# Design review: a minibinder for ribonuclease P protein

The target is the ribonuclease P protein component from Chloroflexota.

Target sequence: MERKKRLNRTTDIQRVRQKGKSFPHPLLVLIVLSGEDQPECQIGVIATKSIGGAVERNRAKRLIRVSVDEVINTIRPDVKALIIARKPIVQADVSEVSAALHLMIHKAKICI

Starting binder sequence: MSERERLIMEAMSAYIIIMMLLDERGADSEARELERAESGNKINIEAQVKAVRELYSRFKGDEEIRKYMEKFLELAEKLQ

Modelled complex:
């Protein structure tokens, strides 16, 4: 995932969490905030310690980022989003995570 | 989508945000307590409400955590 499209500033994450609309799925939660004044969409990926240790968290983030890369060019540039891994993702493969993300992005209506 | 399904989605999302905030605050054991109360993909109202209520007095001084705990508890009441 491109560095310029990463949502990693604490204040931006807080704003998306507080003002964004949530789209939960068994594997992940997508939170989206539209109408942002920015040149490109910004996507943050979060895996808390509650899902597992460092190996599990790093794998979860990798699966999500690979799945995001498949669709990121179809997401409107005015979007900030958070994708939060849920515990069941630890046992998922990339095709399951990709399918989950496609479904949530469609429900969120954030595509070009 | 039905009103009940919408309330369940909102409750699930509020609960996850509480866990994320506890993790950010270094409250790892508390975040695990909330995770243990979760029944996989489904909301487990009784267990999750009990877990949130047990932590509420300890974290109500944190405005952001309090907001989502109160949101979750309010939504859970409507689901019961």

All structures and binding effects here come from computation, not measurement.

1. The first mutant combines p.Ile16Asp and p.Glu35Ile. Binder Ile16, in helix 1, rests against target Val29 and Ile84, while binder Glu35, in helix 2, touches target Ser50 and forms a salt bridge with target Lys87. What the pair produces is far weaker predicted binding, so the starting design remains the running best. The mutant cannot be placed reliably on the target. Burying a carboxylate against hydrophobic side chains is a plausible cost, but either swap could be responsible.

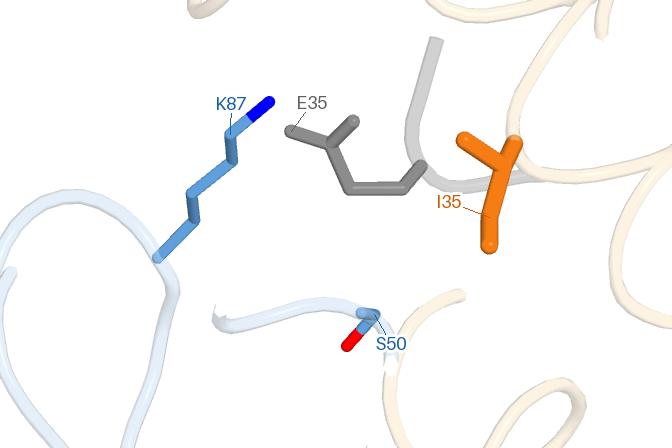
Binder swap p.Glu35Ile beside target Ser50 and Lys87, with the old side chain gray, the new one orange and target residues blue. Here and below, any dashes link polar atoms that lie close in one sampled model; the text goes by what most predictions agree on, which may be fewer bonds.

2. This mutant carries p.Leu21Ile and p.Ser29Pro. Binder Leu21, in helix 1, lies against target Arg17, and binder Ser29, in helix 2, has no lasting contact. The binder is predicted to be tighter than the running best, and both swaps carry forward. Ile21 still meets target Arg17, and Pro29 gains no partner. The contacts do not explain the gain, and neither swap can be credited alone.

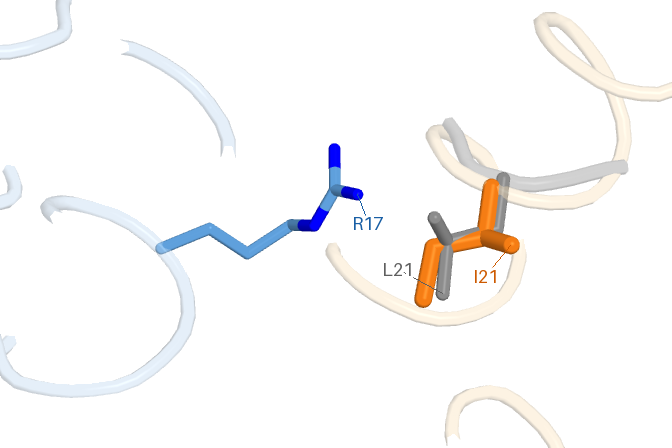
Binder swap p.Leu21Ile beside target Arg17.

3. The swap p.Met20Ser shortens a helix 1 side chain that leans on target Arg17 and Ile46. Predicted target engagement improves, and this mutant becomes the running best. Ser20 only grazes target Arg17, Ile46, Thr48 and Ile84. Binder Met9 gains target His25 and Pro26, binder Ser13 takes over target Val29 from binder Ile16, and binder Glu35 lets go of target Lys87. The smaller residue may let helix 1 settle differently along the target.

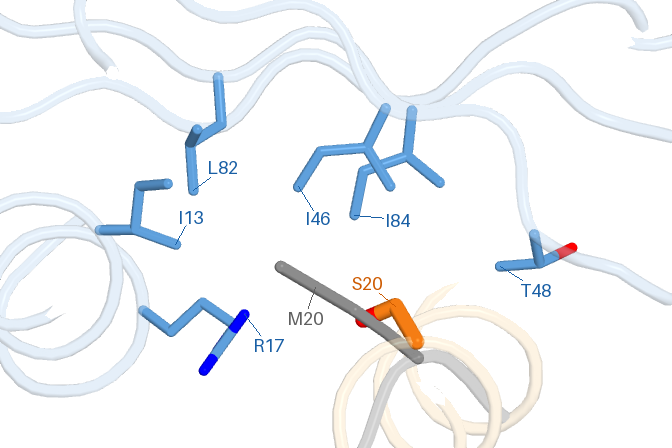
Binder swap p.Met20Ser among target Ile13, Arg17, Ile46, Thr48, Leu82 and Ile84.

4. The swap p.Ile17Asp replaces a helix 1 residue that sits against target Ile31. What it produces is far weaker predicted binding, and it is dropped. No dependable bound arrangement emerges. The likely reason is that aspartate must shed water to occupy this spot, and a hydrocarbon neighbor offers its charge nothing in return.

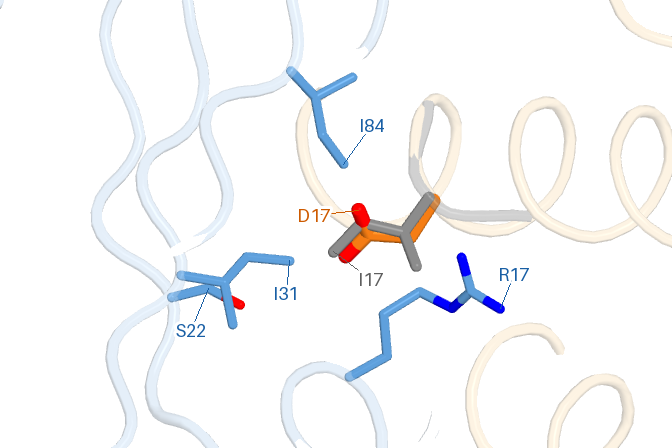
Binder swap p.Ile17Asp, overlaid on the earlier design's pose, with target Arg17, Ser22, Ile31 and Ile84.

5. Helix 2 takes p.Asp28Ala and p.Leu34Ile together. Binder Asp28 lies against target Lys49 and forms a salt bridge with it, while binder Leu34 has no persistent target partner. The binder is expected to be much looser than the running best, and neither swap is kept. Neither new residue holds a target contact. Binder Asp23, Glu24 and Glu35 also lose contacts with target Lys49, Gln14 and Ser50, respectively. The missing charge pair is the likelier cause, although it is not isolated here.

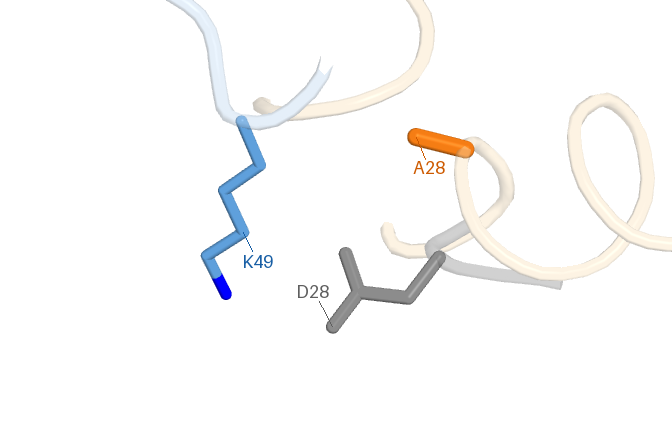
Binder swap p.Asp28Ala beside target Lys49.

6. This mutant joins p.Met9Leu to p.Glu35Ala. Binder Met9, in helix 1, covers target His25 and Pro26, and binder Glu35 touches target Ser50. Computed engagement falls sharply relative to the running best, which stands. The complex is too uncertain for its contacts to be read. Alanine removes a polar group from a polar neighborhood, which may matter, but this mutant alone cannot separate the swaps.

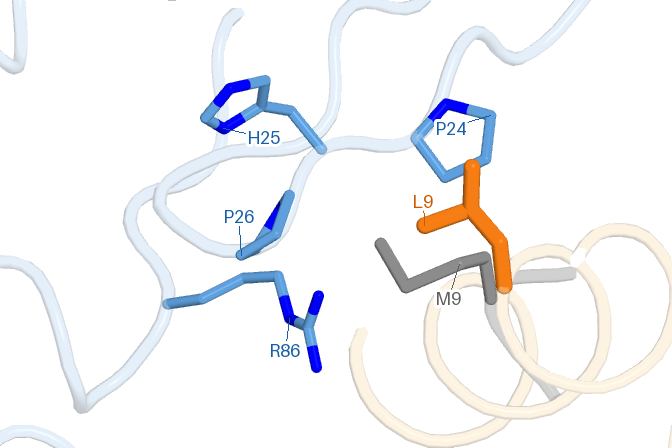
Binder swap p.Met9Leu, overlaid on the earlier design's pose, with target Pro24, His25, Pro26 and Arg86.

7. The swap p.Asp23Gln alters a helix 1 residue that touches target Thr48 and Lys49 and hydrogen-bonds to the latter's backbone. The result is weaker predicted binding, and the swap is set aside. Gln23 keeps those contacts, but binder Glu24 loses its hydrogen bond to target Gln14. A short, negative side chain may suit this spot beside a lysine better than a longer, neutral one.

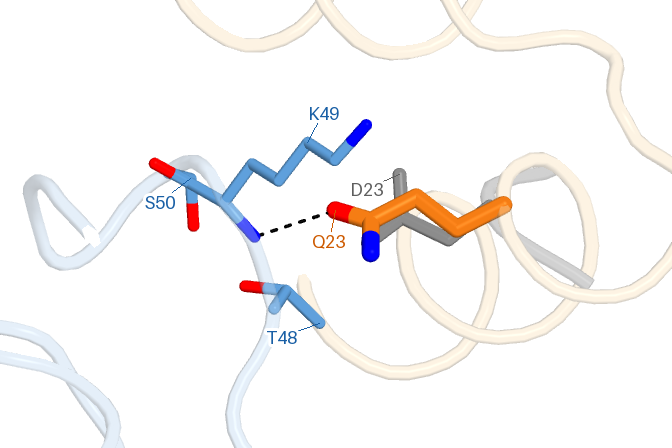
Binder swap p.Asp23Gln beside target Thr48, Lys49 and Ser50.

8. The swap p.Ser13His enlarges a helix 1 residue in contact with target Val29. The binder is modelled as far looser than the running best, so serine stays. His13 meets target Ser22 and Pro24 instead. Binder Ile16 and Glu35 regain target Val29 and Lys87, but binder Met19, Asp23 and Asn41 lose packing against target Ser50, Lys49 and Lys87, respectively. The ring may be too bulky for the helix to keep its seating.

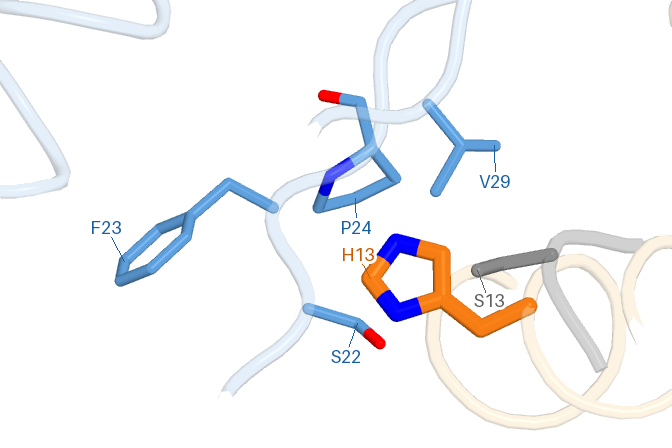
Binder swap p.Ser13His beside target Ser22, Phe23, Pro24 and Val29.

9. In helix 4, p.Tyr68Glu replaces a residue that lies along target Arg17 and hydrogen-bonds to its backbone. Predicted engagement is comparable to the running best, which is retained. Glu68 only brushes that arginine. Helix 1 contacts shift: binder Met9 and Ser13 lose packing, binder Ile16 and Ile17 gain some, and binder Asp23 forms a salt bridge with target Lys49. These gains may offset the losses, leaving the tyrosine dispensable.

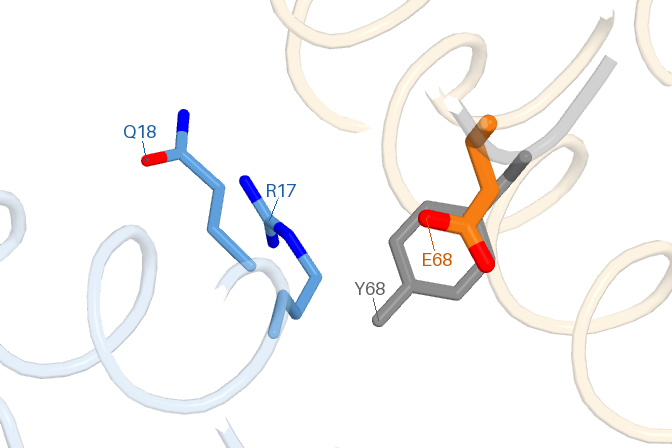
Binder swap p.Tyr68Glu beside target Arg17 and Gln18.

10. This mutant pairs p.Asp23Glu with p.Glu35Ile. Binder Asp23 holds target Thr48 and Lys49, including the backbone hydrogen bond, and binder Glu35 meets target Ser50. What the pair produces is much weaker computed binding, and both are dropped. No trustworthy placement is found. Glu23 preserves the charge, so its extra length, the loss of polarity at binder position 35, or both could be the cause.

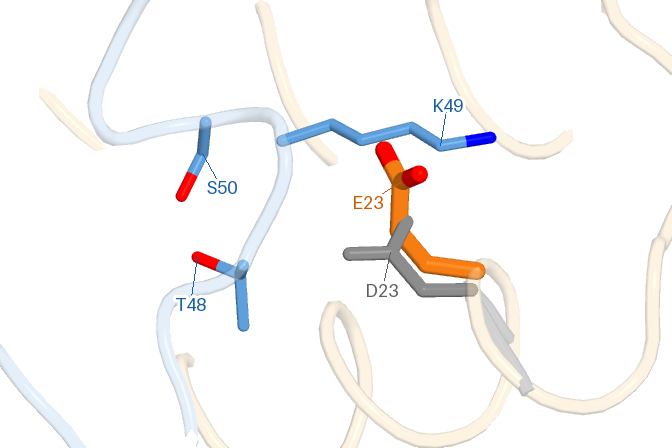
Binder swap p.Asp23Glu, overlaid on the earlier design's pose, with target Thr48, Lys49 and Ser50.

11. The same binder residues, facing target Thr48 through Ser50, now take p.Asp23Ser and p.Glu35Ser. The binder is predicted to be far looser than the running best, which stays unchanged. Ser23 reaches only target Thr48, and Ser35 skims target Ser50 and Lys87. Helix 1 packing shifts, and binder Glu38 gains a salt bridge to target Arg86. Serine is polar but may be too short to maintain the old contacts at one or both positions.

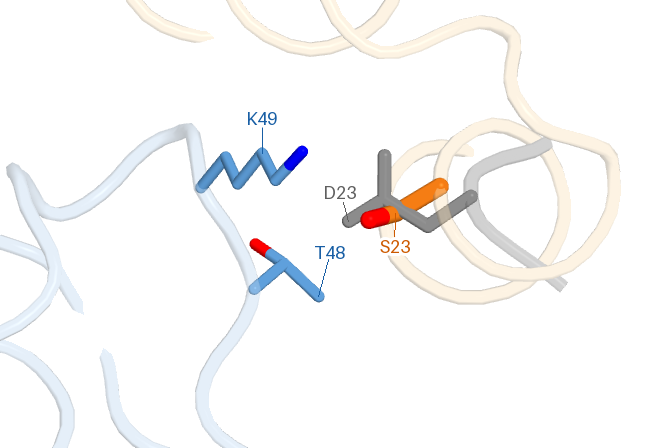
Binder swap p.Asp23Ser beside target Thr48 and Lys49.

12. This mutant combines p.Glu35Asn and p.Tyr68Phe, at binder residues touching target Ser50 and Arg17, respectively. Modelled engagement is about level with the running best, and neither swap is adopted. Asn35 hydrogen-bonds to target Lys87 and the backbone of target Ser50. Phe68 stays against target Arg17 but lacks the hydroxyl for the backbone bond. Binder Asp23 and Glu38 gain salt bridges, while binder Met9 and Ser13 lose packing. Both swaps appear tolerated, though opposing effects could be cancelling.

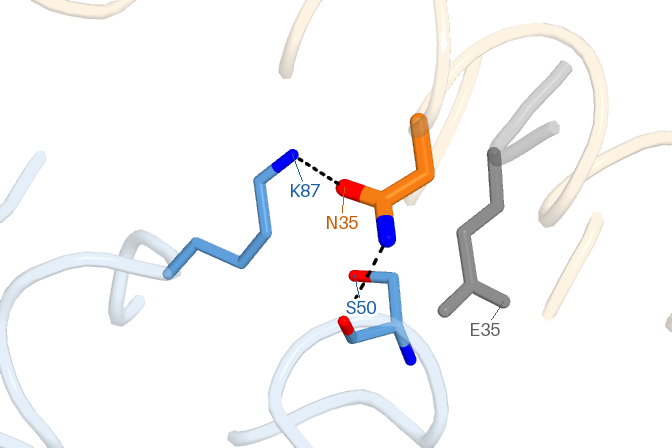
Binder swap p.Glu35Asn beside target Ser50 and Lys87.

13. The swap p.Asp23Thr changes only the binder residue that holds target Thr48 and the backbone of target Lys49. What it produces is far weaker predicted binding, so aspartate remains. Thr23 makes no stable contact, binder Glu24 loses its bond to target Gln14, and binder Arg32 comes close to the likewise positive target Lys49. Neutral, branched threonine probably supplies neither the charge nor the hydrogen-bond geometry of aspartate.

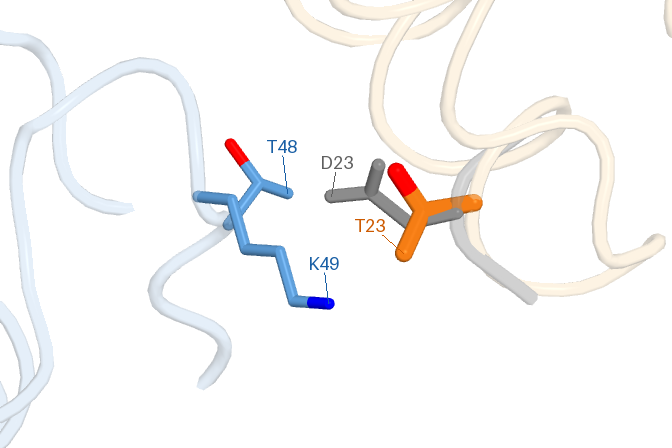
Binder swap p.Asp23Thr beside target Thr48 and Lys49.

14. The swap p.Asp28Pro replaces the helix 2 salt-bridge partner of target Lys49. The binder is expected to be much looser than the running best, and the swap is dropped. Pro28 still touches the lysine but cannot pair with its charge. Contacts shift elsewhere too, with binder Met19, Asn41 and Glu64 losing packing. Proline may disturb the helix, but the lost salt bridge is the explanation that also fits the earlier alanine mutant.

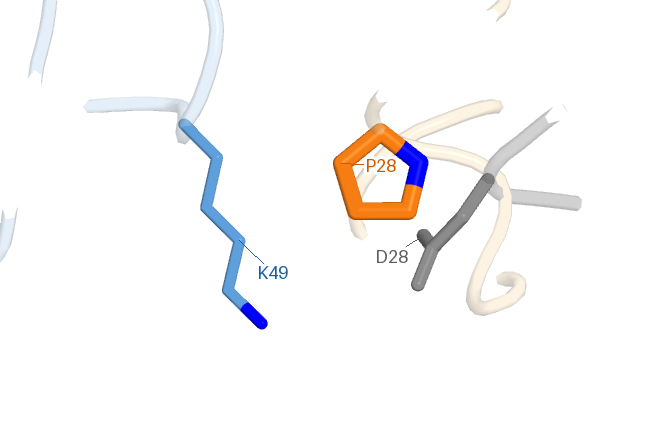
Binder swap p.Asp28Pro beside target Lys49.

15. Helix 1 takes p.Met9Leu and p.Met19Leu. Binder Met9 rests on target His25 and Pro26, and binder Met19 on target Ser50. Predicted engagement improves, and both swaps enter the running best. Leu9 spans target Pro24, His25 and Pro26, Leu19 lightly touches target Thr48 and Ser50, and binder Lys71 gains a hydrogen bond to target Ser22. Leucine may fit the proline rings better, although the credit cannot be divided. Its success here points to p.Glu35Ala as the likelier problem in mutant 6.

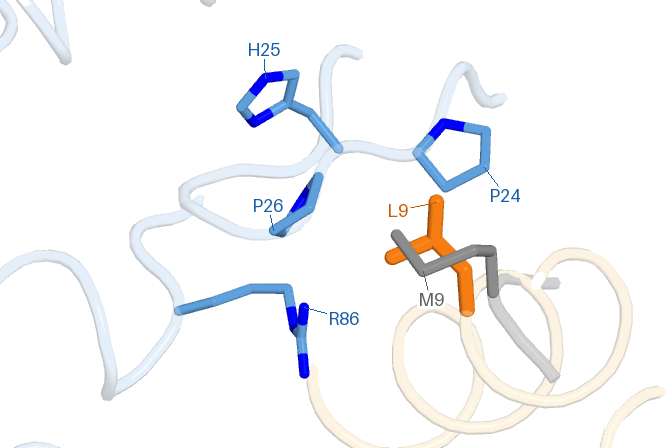
Binder swap p.Met9Leu beside target Pro24, His25, Pro26 and Arg86.

16. This mutant carries p.Arg25Lys and p.Gln48Tyr. Binder Arg25, in helix 1, sits near the like charge of target Arg17, and binder Gln48, in helix 3, has no regular target contact. The pair produces weaker computed binding and is not kept. Neither new residue engages the target steadily. Relieving an apparent repulsion might be expected to help, so the contacts leave this result unexplained.

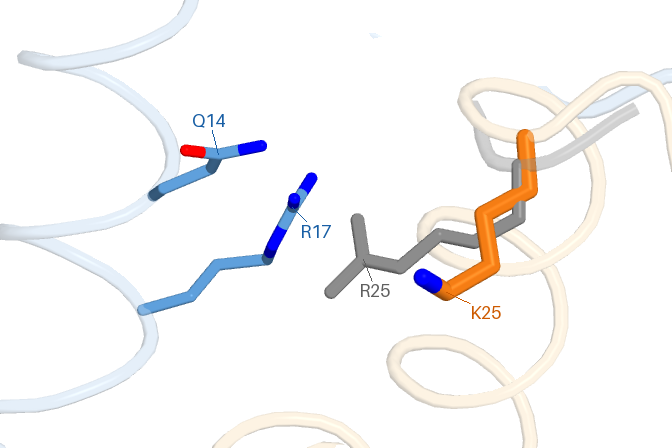
Binder swap p.Arg25Lys beside target Gln14 and Arg17.

17. The swaps p.Leu9Glu and p.Glu10Gln alter neighbors in helix 1. Binder Leu9 covers target Pro24 through Pro26, and binder Glu10 just reaches target Pro24. The binder is predicted to be far looser than the running best, and both swaps are dropped. Glu9 keeps target Pro24 and forms a salt bridge with target Lys107, but leaves target His25 and Pro26. Gln10 has no steady partner, and packing shifts further along the helix. The new charge pairing probably fails to repay the lost nonpolar contact, though neither swap is tested alone.

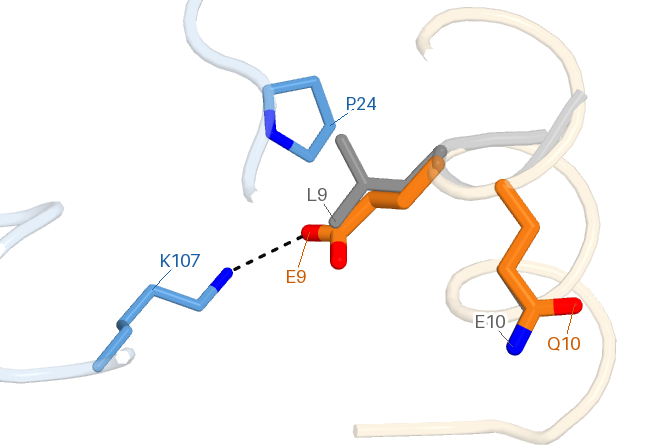
Binder swaps p.Leu9Glu and p.Glu10Gln, with the old binder overlaid on the new pose, beside target Pro24 and Lys107.

The best design overall is mutant 15, which carries p.Met9Leu, p.Met19Leu, p.Met20Ser, p.Leu21Ile and p.Ser29Pro. Its predicted binding is far better than that of the starting design, and its interface is modelled with confidence.

Final binder sequence: MSERERLILEAMSAYIIILSILDERGADPEARELERAESGNKINIEAQVKAVRELYSRFKGDEEIRKYMEKFLELAEKLQ

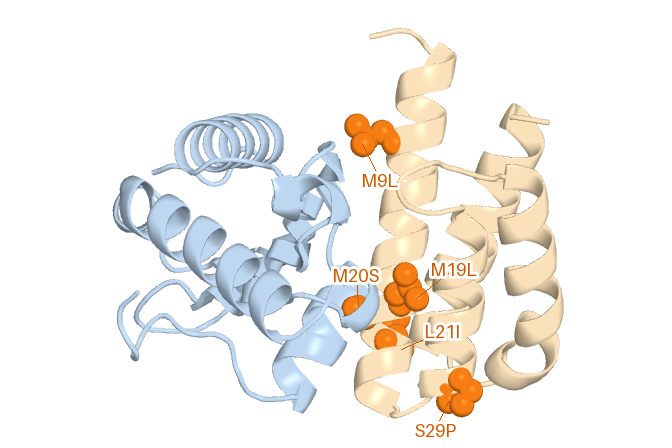
The whole final complex, with the target pale blue, the binder pale orange and side chains that differ from the start as orange spheres.

The predictions favor a binder whose helix 1 presents nonpolar side chains: Leu9 on target Pro24 through Pro26, Ile16 on target Thr48 and Ile84, Ile17 on target Ile31, and Ile21 along target Arg17. Between them, they favor small residues, with serine preferred to histidine at binder position 13 and to methionine at 20.

Around target Lys49, they favor aspartate at binder positions 23 and 28, for a backbone hydrogen bond and a salt bridge, respectively. Binder position 35 seems to want a polar residue that reaches target Ser50, such as glutamate or asparagine, though it is never changed alone. Binder Glu24 and Glu64 pair with target Arg17 but remain untested, while position 68 appears permissive.

The predictions argue against acids at binder position 17 and, less certainly, at 9 and 16, against bulk at 13, and against replacing either aspartate beside target Lys49. A new salt bridge or hydrogen bond does not by itself signal tighter predicted binding, since it can come with lost packing elsewhere.